Mutating an antibody Fv against an Acinetobacter BspA family protein

A tryptophan on a helix was the most distinctive residue of this site, which lay on a BspA family leucine-rich repeat surface protein from Acinetobacter baumannii.

Target sequence: NKPINDWDIRNVLSFRGFMQGATSFNQDLSTWPAKFNVNSDIADVSAAPNWSTENYDQYLNALWLDVGTTRQNEWATGTSPRTIYALAKRSAASQAAVSGLIGAGWTIVDGGLV

Starting Fv: VH: QVQLQQSGAELVKPGASVKLSCKASGYDISLFNMYWVKQRPGQGLEWIGEIKPFIDETNFNEKFKSKATLTVDKSSSTAYMQLSSLTSEDSAVYYCTRQLRKDYWGQGTLVTVSA VL: DIQMTQSPASLSVSVGETVTITCRASENVGKLLAWYQQKQGKSPQLLVYAASKLEDGVPSRFSGSGSGTQYSLKINSLQSEDFGSYYCQHSSKDSMTFGGGTKLEIK

Co-folded model of the target and the binder:
Amino acid sequence: NKPINDWDIRNVLSFRGFMQGATSFNQDLSTWPAKFNVNSDIADVSAAPNWSTENYDQYLNALWLDVGTTRQNEWATGTSPRTIYALAKRSAASQAAVSGLIGAGWTIVDGGLV
Amino acid sequence: QVQLQQSGAELVKPGASVKLSCKASGYDISLFNMYWVKQRPGQGLEWIGEIKPFIDETNFNEKFKSKATLTVDKSSSTAYMQLSSLTSEDSAVYYCTRQLRKDYWGQGTLVTVSA
Amino acid sequence: DIQMTQSPASLSVSVGETVTITCRASENVGKLLAWYQQKQGKSPQLLVYAASKLEDGVPSRFSGSGSGTQYSLKINSLQSEDFGSYYCQHSSKDSMTFGGGTKLEIK
Repeated sequence: NKPINDWDIRNVLSFRGFMQGATSFNQDLSTWPAKFNVNSDIADVSAAPNWSTENYDQYLNALWLDVGTTRQNEWATGTSPRTIYALAKRSAASQAAVSGLIGAGWTIVDGGLV
Repeated sequence: QVQLQQSGAELVKPGASVKLSCKASGYDISLFNMYWVKQRPGQGLEWIGEIKPFIDETNFNEKFKSKATLTVDKSSSTAYMQLSSLTSEDSAVYYCTRQLRKDYWGQGTLVTVSA
Repeated sequence: DIQMTQSPASLSVSVGETVTITCRASENVGKLLAWYQQKQGKSPQLLVYAASKLEDGVPSRFSGSGSGTQYSLKINSLQSEDFGSYYCQHSSKDSMTFGGGTKLEIK
């Protein structure tokens, strides 16, 4: 579980398998959505099996901020799947963001609400 | 299903102000950006500005920065645009629109500025 | 400010013909370019977004292309319901500018 929140990920085009076996990972990635390449496959970024509800909530909220407001038009040009895979559960704190993402055509498969 | 229902036509005098409404249904107005567009009779489309309710920010075409004010009332699910110091150049149809995943447009509100 | 130059301003064509409308941006808009159709007295309707992606429900005779500063809308085998006005719009750099429009009329 090493700090990775400040990595430069703007050129990464696929995170497939990124969290495979990452049973110790529990970091705040809320700085990452603004850095995603809109053509990147990001589904597995959220797939850490023991990610906390708080960190997953913060990630979802940051993702909706980017997708729904700051880079809304840029995401429309992207070609990657609009999918979130997570094992973590989320709380009411991210419910608005999840509603926004689903309304924008994203598919979210996760552990559900706590 | 998403709908944007705009307020009815306005006949106003020069120098007055008018407040146009755009009621959103079928989605949460607080989550999505809303845009306003002007179209004078027989002319093209002109962007006025946008409101980003999720972060409480607005962004304007410089031409309209002193003319238009944009707000959202989240409890009534209604966006508003106020136009001030009206002149004949403000006579137009005004549209609200939400442009994410699918475009949704209001039906337009005709504003006529007449002495 | 990004300027959008749309041409032609008007076009008189017959049903069955193929039409191309162009937009030139004063700077690179990164495929943040949309095409709208507007019928007399109606709200605009999206045809193409992200330069080349067709909106759901739009007939396949419409297609968009281009990158950088040059973009085109092509209408193959024009139908009677295709007459009206067409606009390009960029959405780059937190601004939106429409082209001047193209009125497509029956010859």

Structures and outcomes were computed rather than measured, with each mutation's effect inferred from how a predictive model rated the interface. Numbering ran sequentially along each chain. Each candidate was made from, and compared with, the incumbent, the best design so far.

The first candidate, light-chain Y49W and A50I, ranked lower than the start. Neither design could be placed reliably on the target, so contacts offered no explanation.

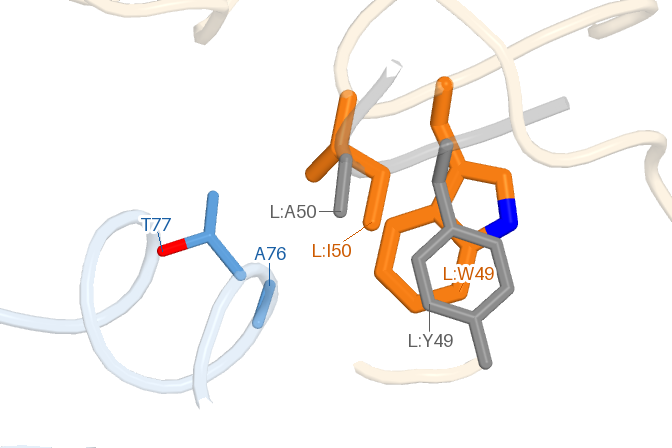
Light-chain Y49W and A50I near target A76 and T77, with old side chains gray, new ones orange and target residues blue. In every panel, a dashed line is a polar contact in that particular model; only those that persist from model to model count as bonds in the text.

Heavy-chain F54L, in CDR-H2, raised predicted affinity. The Fv now took a definite pose, with the leucine against target L65. A smaller aliphatic side chain may have fitted this helix better than the ring. This became the incumbent.

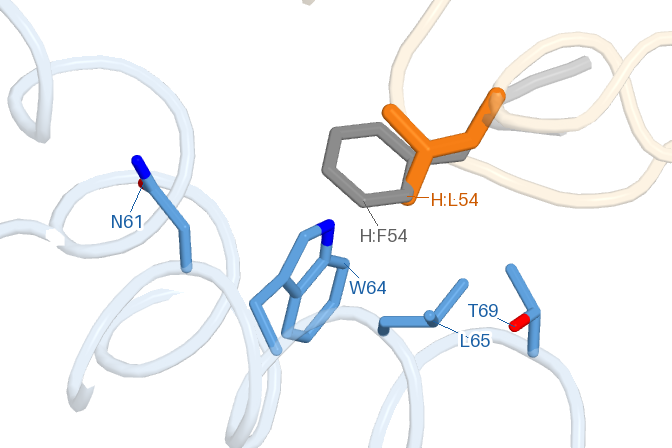
Heavy-chain F54L with target N61, W64, L65 and T69.

Heavy-chain L100Y and D103R, both in CDR-H3, ranked far higher. The tyrosine kept the leucine's packing against target W64, Q72 and A104, and also reached G68, hydrogen bonding to its backbone. The arginine bonded to the backbone of target A76, where the aspartate had made no lasting contact. The backbone of light-chain S92 also gained a bond to target N73. Longer side chains able to reach backbone groups plausibly helped, though the credit could not be divided. Both were carried forward.

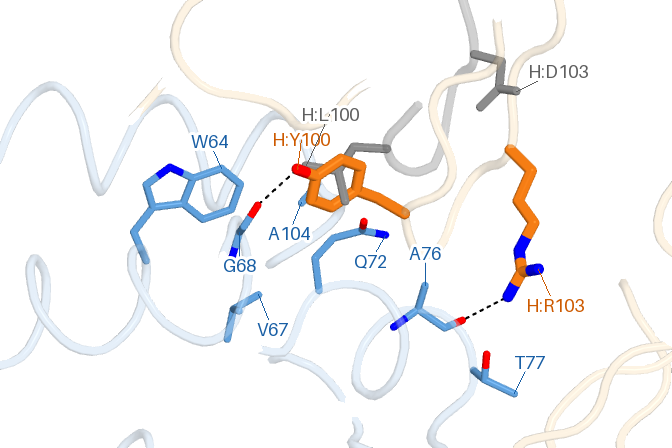
Heavy-chain L100Y and D103R with target W64, G68, Q72, A76 and A104.

With heavy-chain N33R, predicted affinity fell sharply. The CDR-H1 asparagine had hydrogen bonded to the backbone of target T69, and the mutant had no dependable pose. Arginine was probably too long for a position so close to the helix.

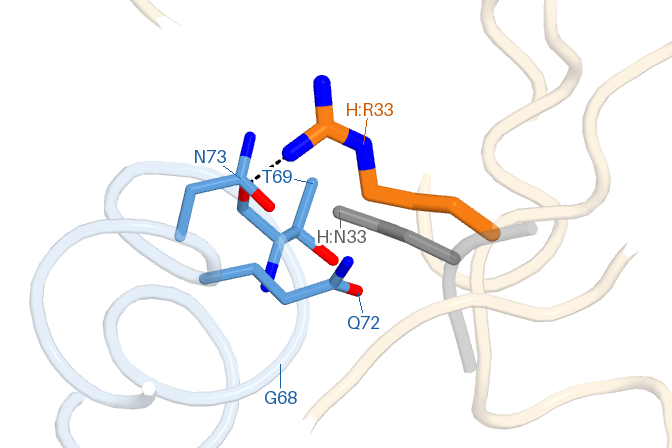
Heavy-chain N33R with target G68, T69, Q72 and N73.

A candidate combining heavy-chain F32Y, I55S and Y100V with light-chain S91T ranked far lower. Heavy-chain F32 had rested on target W64, G100, G103 and A104, heavy-chain I55 on target T69, and light-chain S91 on target N73. Valine could not reproduce the tyrosine's reach to target G68. With the pose now uncertain, no single mutation could be blamed.

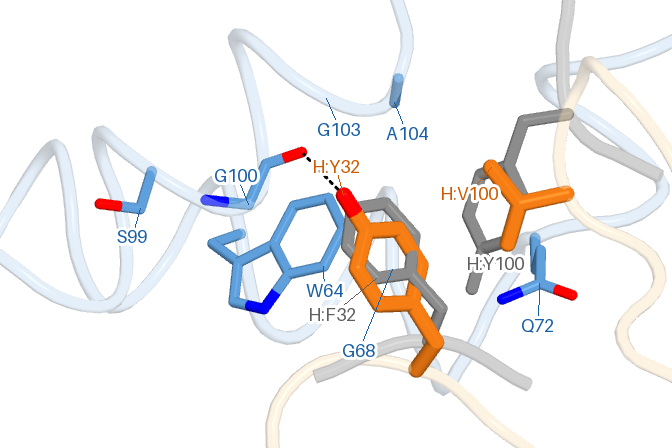
Heavy-chain F32Y and Y100V with target W64, G68, Q72, G100, G103 and A104.

Heavy-chain Q99Y with light-chain L32A, S91D and K93P brought a large fall in predicted affinity. The backbones of heavy-chain Q99 and light-chain K93 had bonded to target Q72 and E74 respectively, while light-chain L32 and S91 had covered target N73, E74 and T77. No reliable pose remained. Proline's missing amide hydrogen, or a new acid near target E74, may have contributed.

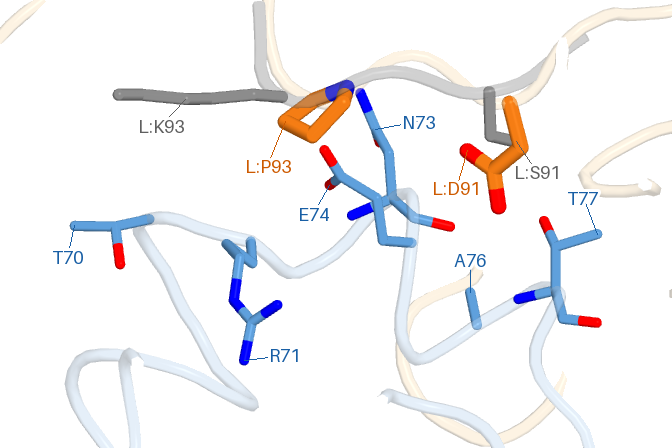
Light-chain K93P and S91D, laid onto the earlier design's pose, with target T70, N73, E74 and T77.

Heavy-chain N33G and E57K ranked lower. Glycine gave up the bond to the target T69 backbone, while position 57 made no steady contact either way. The pose shifted: heavy-chain K52 picked up a bond to that backbone, but heavy-chain L31 and Q99 lost their backbone bonds to target W64 and Q72. Together with the arginine result, this suggested that asparagine's size and polarity suited position 33.

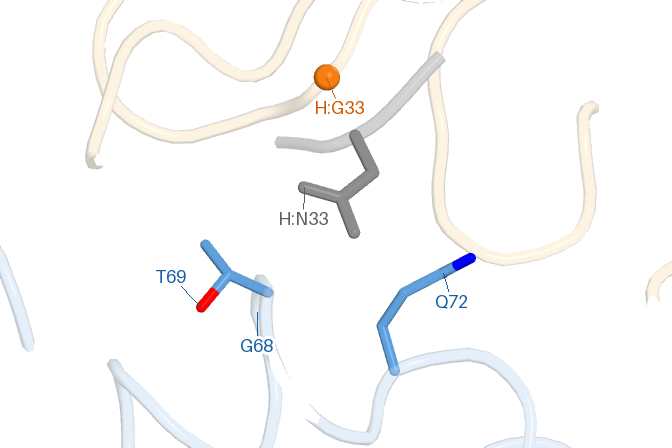
Heavy-chain N33G with target G68, T69 and Q72.

Light-chain V29I left predicted affinity essentially unchanged. Neither side chain at this CDR-L1 position engaged the target, and the mutation was not kept.

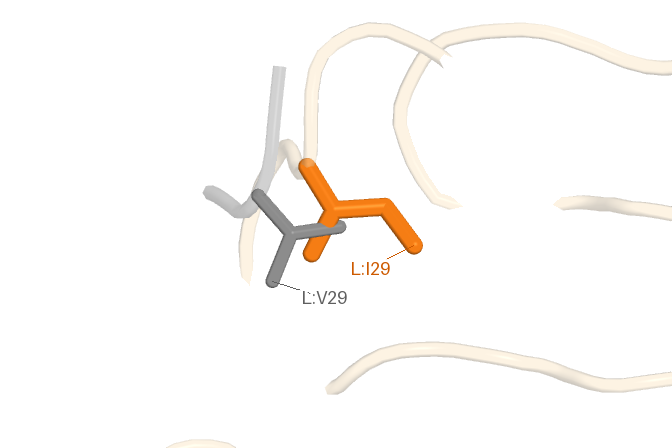
Light-chain V29I, with no target residue close enough to be drawn.

Heavy-chain F32L ranked far lower. The CDR-H1 phenylalanine had lain against target W64 and the small residues G100, G103 and A104, and with leucine the Fv could no longer be placed with confidence. Glycines and alanine leave a shallow helix face, which a flat ring presumably covered better than a branched side chain.

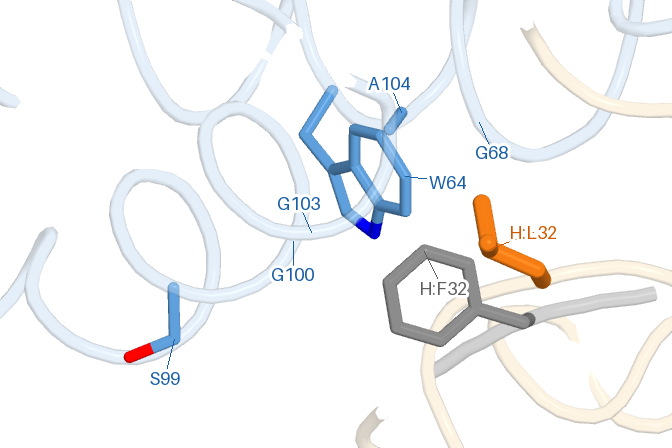
Heavy-chain F32L, laid onto the earlier design's pose, with target W64, G100, G103 and A104.

After heavy-chain L31W and K52N, predicted affinity fell steeply. The leucine had touched target A96 and bonded through its backbone to W64, and the lysine had lain against target T69. The candidate had no settled pose. The indole may have crowded the helix, or the asparagine fallen short of it.

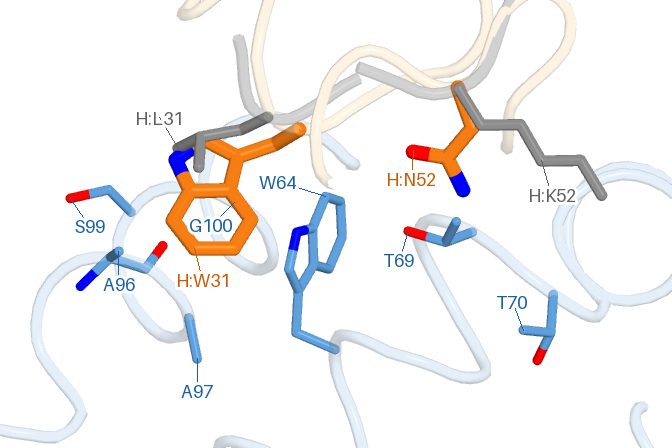
Heavy-chain L31W and K52N, laid onto the earlier design's pose, with target W64, T69 and A96.

Pairing heavy-chain E57K with Y100L gave a candidate that ranked far lower. Its placement was unreliable. Position 57 had made no lasting contact, so losing the tyrosine's ring and its bond to target G68 was the likelier cause, although that mutation was not isolated.

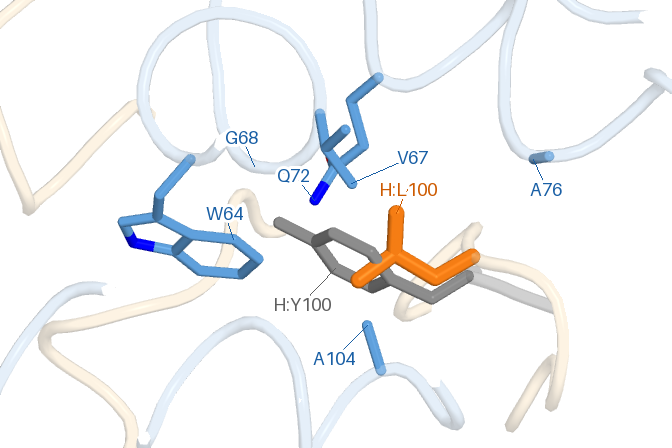
Heavy-chain Y100L with target W64, G68, Q72 and A104.

Heavy-chain L54F, Q99M, Y100L and R103D lowered predicted affinity greatly. In a shifted pose, the phenylalanine packed against target W64 and T69, which the leucine at 54 had only grazed. However, the methionine and aspartate held no contact, and the leucine at 100 met only target Q72 and N73. Bonds to the target backbone at G68, T69, A76 and G103 disappeared, and new packing apparently did not make up for them.

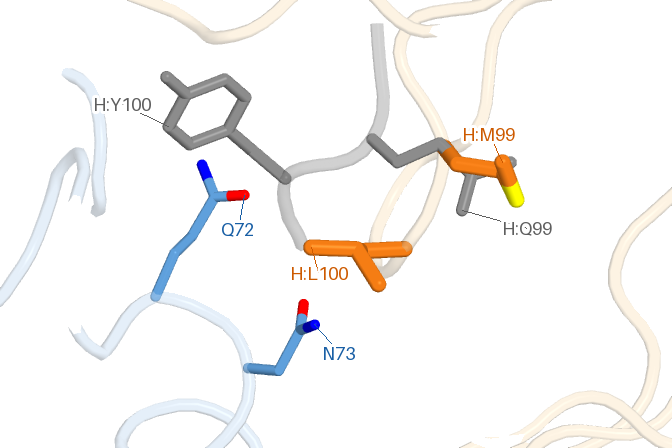
Heavy-chain Y100L and Q99M with target Q72 and N73, the old binder laid onto the new pose.

Heavy-chain Q99T with light-chain L32T ranked lower. The heavy-chain threonine only brushed target Q72, without the earlier backbone bond. The light-chain threonine lost target E74 and scarcely reached T77. Short, branched side chains seemed a poor fit at one or both positions.

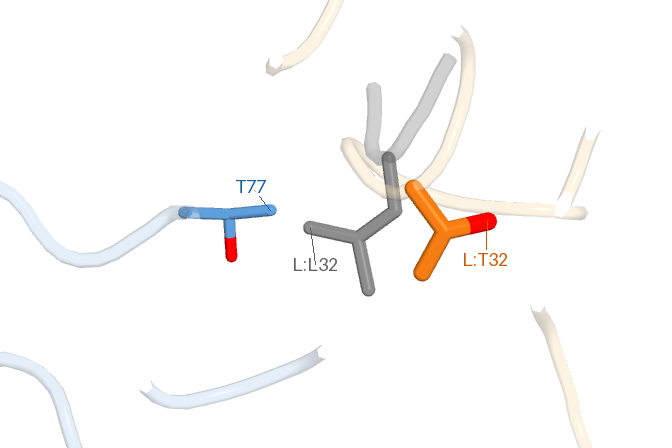
Light-chain L32T with target T77, the old binder laid onto the new pose.

With heavy-chain E57K and light-chain K31N, L32K and Y49W, predicted affinity rose. Light-chain K32 gave up the leucine's contact with target T77, but still lay against E74 and added a salt bridge to it. Light-chain W49, a framework residue, packed against target T77, which the tyrosine had only skimmed. The other two positions made no steady contact before or after. The charge pair and the broader ring were the likely contributors, though neither was isolated. All four mutations entered the incumbent.

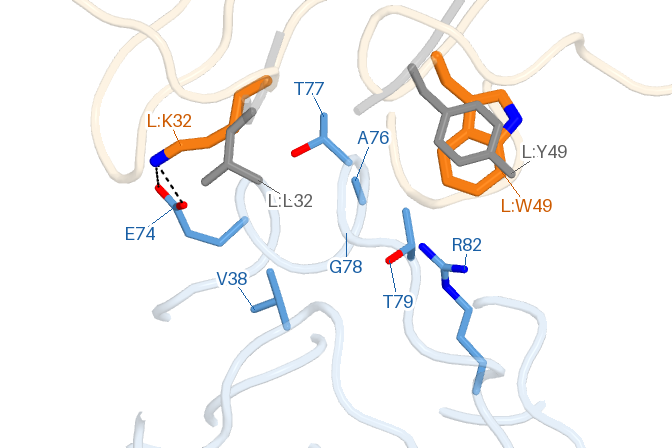
Light-chain L32K and Y49W with target E74, T77 and G78.

Heavy-chain R101Y with light-chain W49D, A50Y and S92R ranked far lower. Heavy-chain R101 had lain against target R82 despite their like charges; the tyrosine instead bonded to the target V67 backbone and packed against V67, W75, A76 and A104. Light-chain Y50 took over target T77 as D49 lost it, and light-chain R92 lost the backbone bond to target N73. Although other contacts formed, heavy-chain F32 lost target G100 and G103, and heavy-chain R98 its bond to the latter's backbone. Those losses may have outweighed the gains.

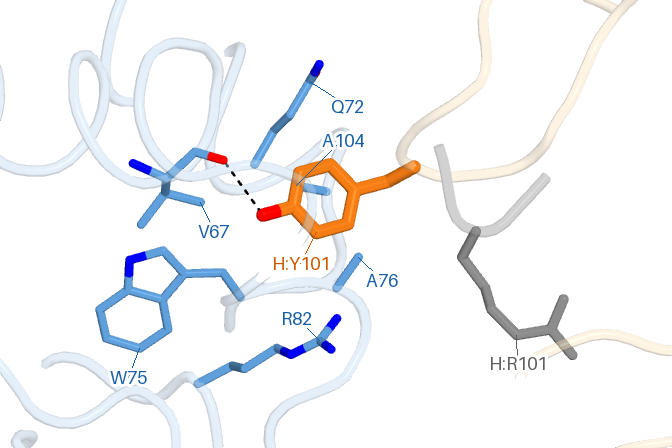
Heavy-chain R101Y with target V67, W75, A76, R82 and A104, the old binder laid onto the new pose.

The best design carried heavy-chain F54L, E57K, L100Y and D103R with light-chain K31N, L32K and Y49W. It ranked far higher than the start, with a confidently predicted interface.

Final Fv: VH: QVQLQQSGAELVKPGASVKLSCKASGYDISLFNMYWVKQRPGQGLEWIGEIKPLIDKTNFNEKFKSKATLTVDKSSSTAYMQLSSLTSEDSAVYYCTRQYRKRYWGQGTLVTVSA VL: DIQMTQSPASLSVSVGETVTITCRASENVGNKLAWYQQKQGKSPQLLVWAASKLEDGVPSRFSGSGSGTQYSLKINSLQSEDFGSYYCQHSSKDSMTFGGGTKLEIK

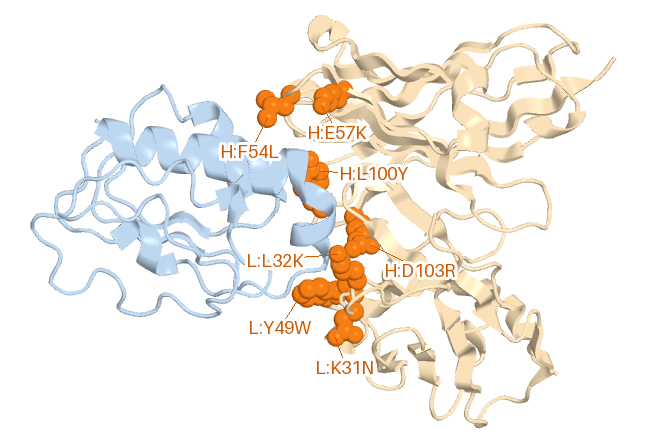
The whole final complex, with the target pale blue, the binder pale orange and side chains that differ from the start as orange spheres.

The predictions favored aromatic rings around target W64: heavy-chain F32 over the shallow face of target G100, G103 and A104, and heavy-chain Y100 reaching the target G68 backbone. They favored leucine over phenylalanine at heavy-chain 54, beside target L65 and T69. Polar anchors included heavy-chain N33 and R98 on the target backbone, and heavy-chain Y35 and Q99 with light-chain S92 and K93 along target Q72 to E74. Light-chain K32 opposite target E74 and light-chain W49 on target T77 were favored only as part of a group. So was heavy-chain R103, whose bond was absent from the final interface.

The clearest mutations to avoid were leucine at heavy-chain 32 and arginine at heavy-chain 33. Every combination that shrank heavy-chain Y100, shortened light-chain 32 or altered light-chain 91 to 93 also ranked lower.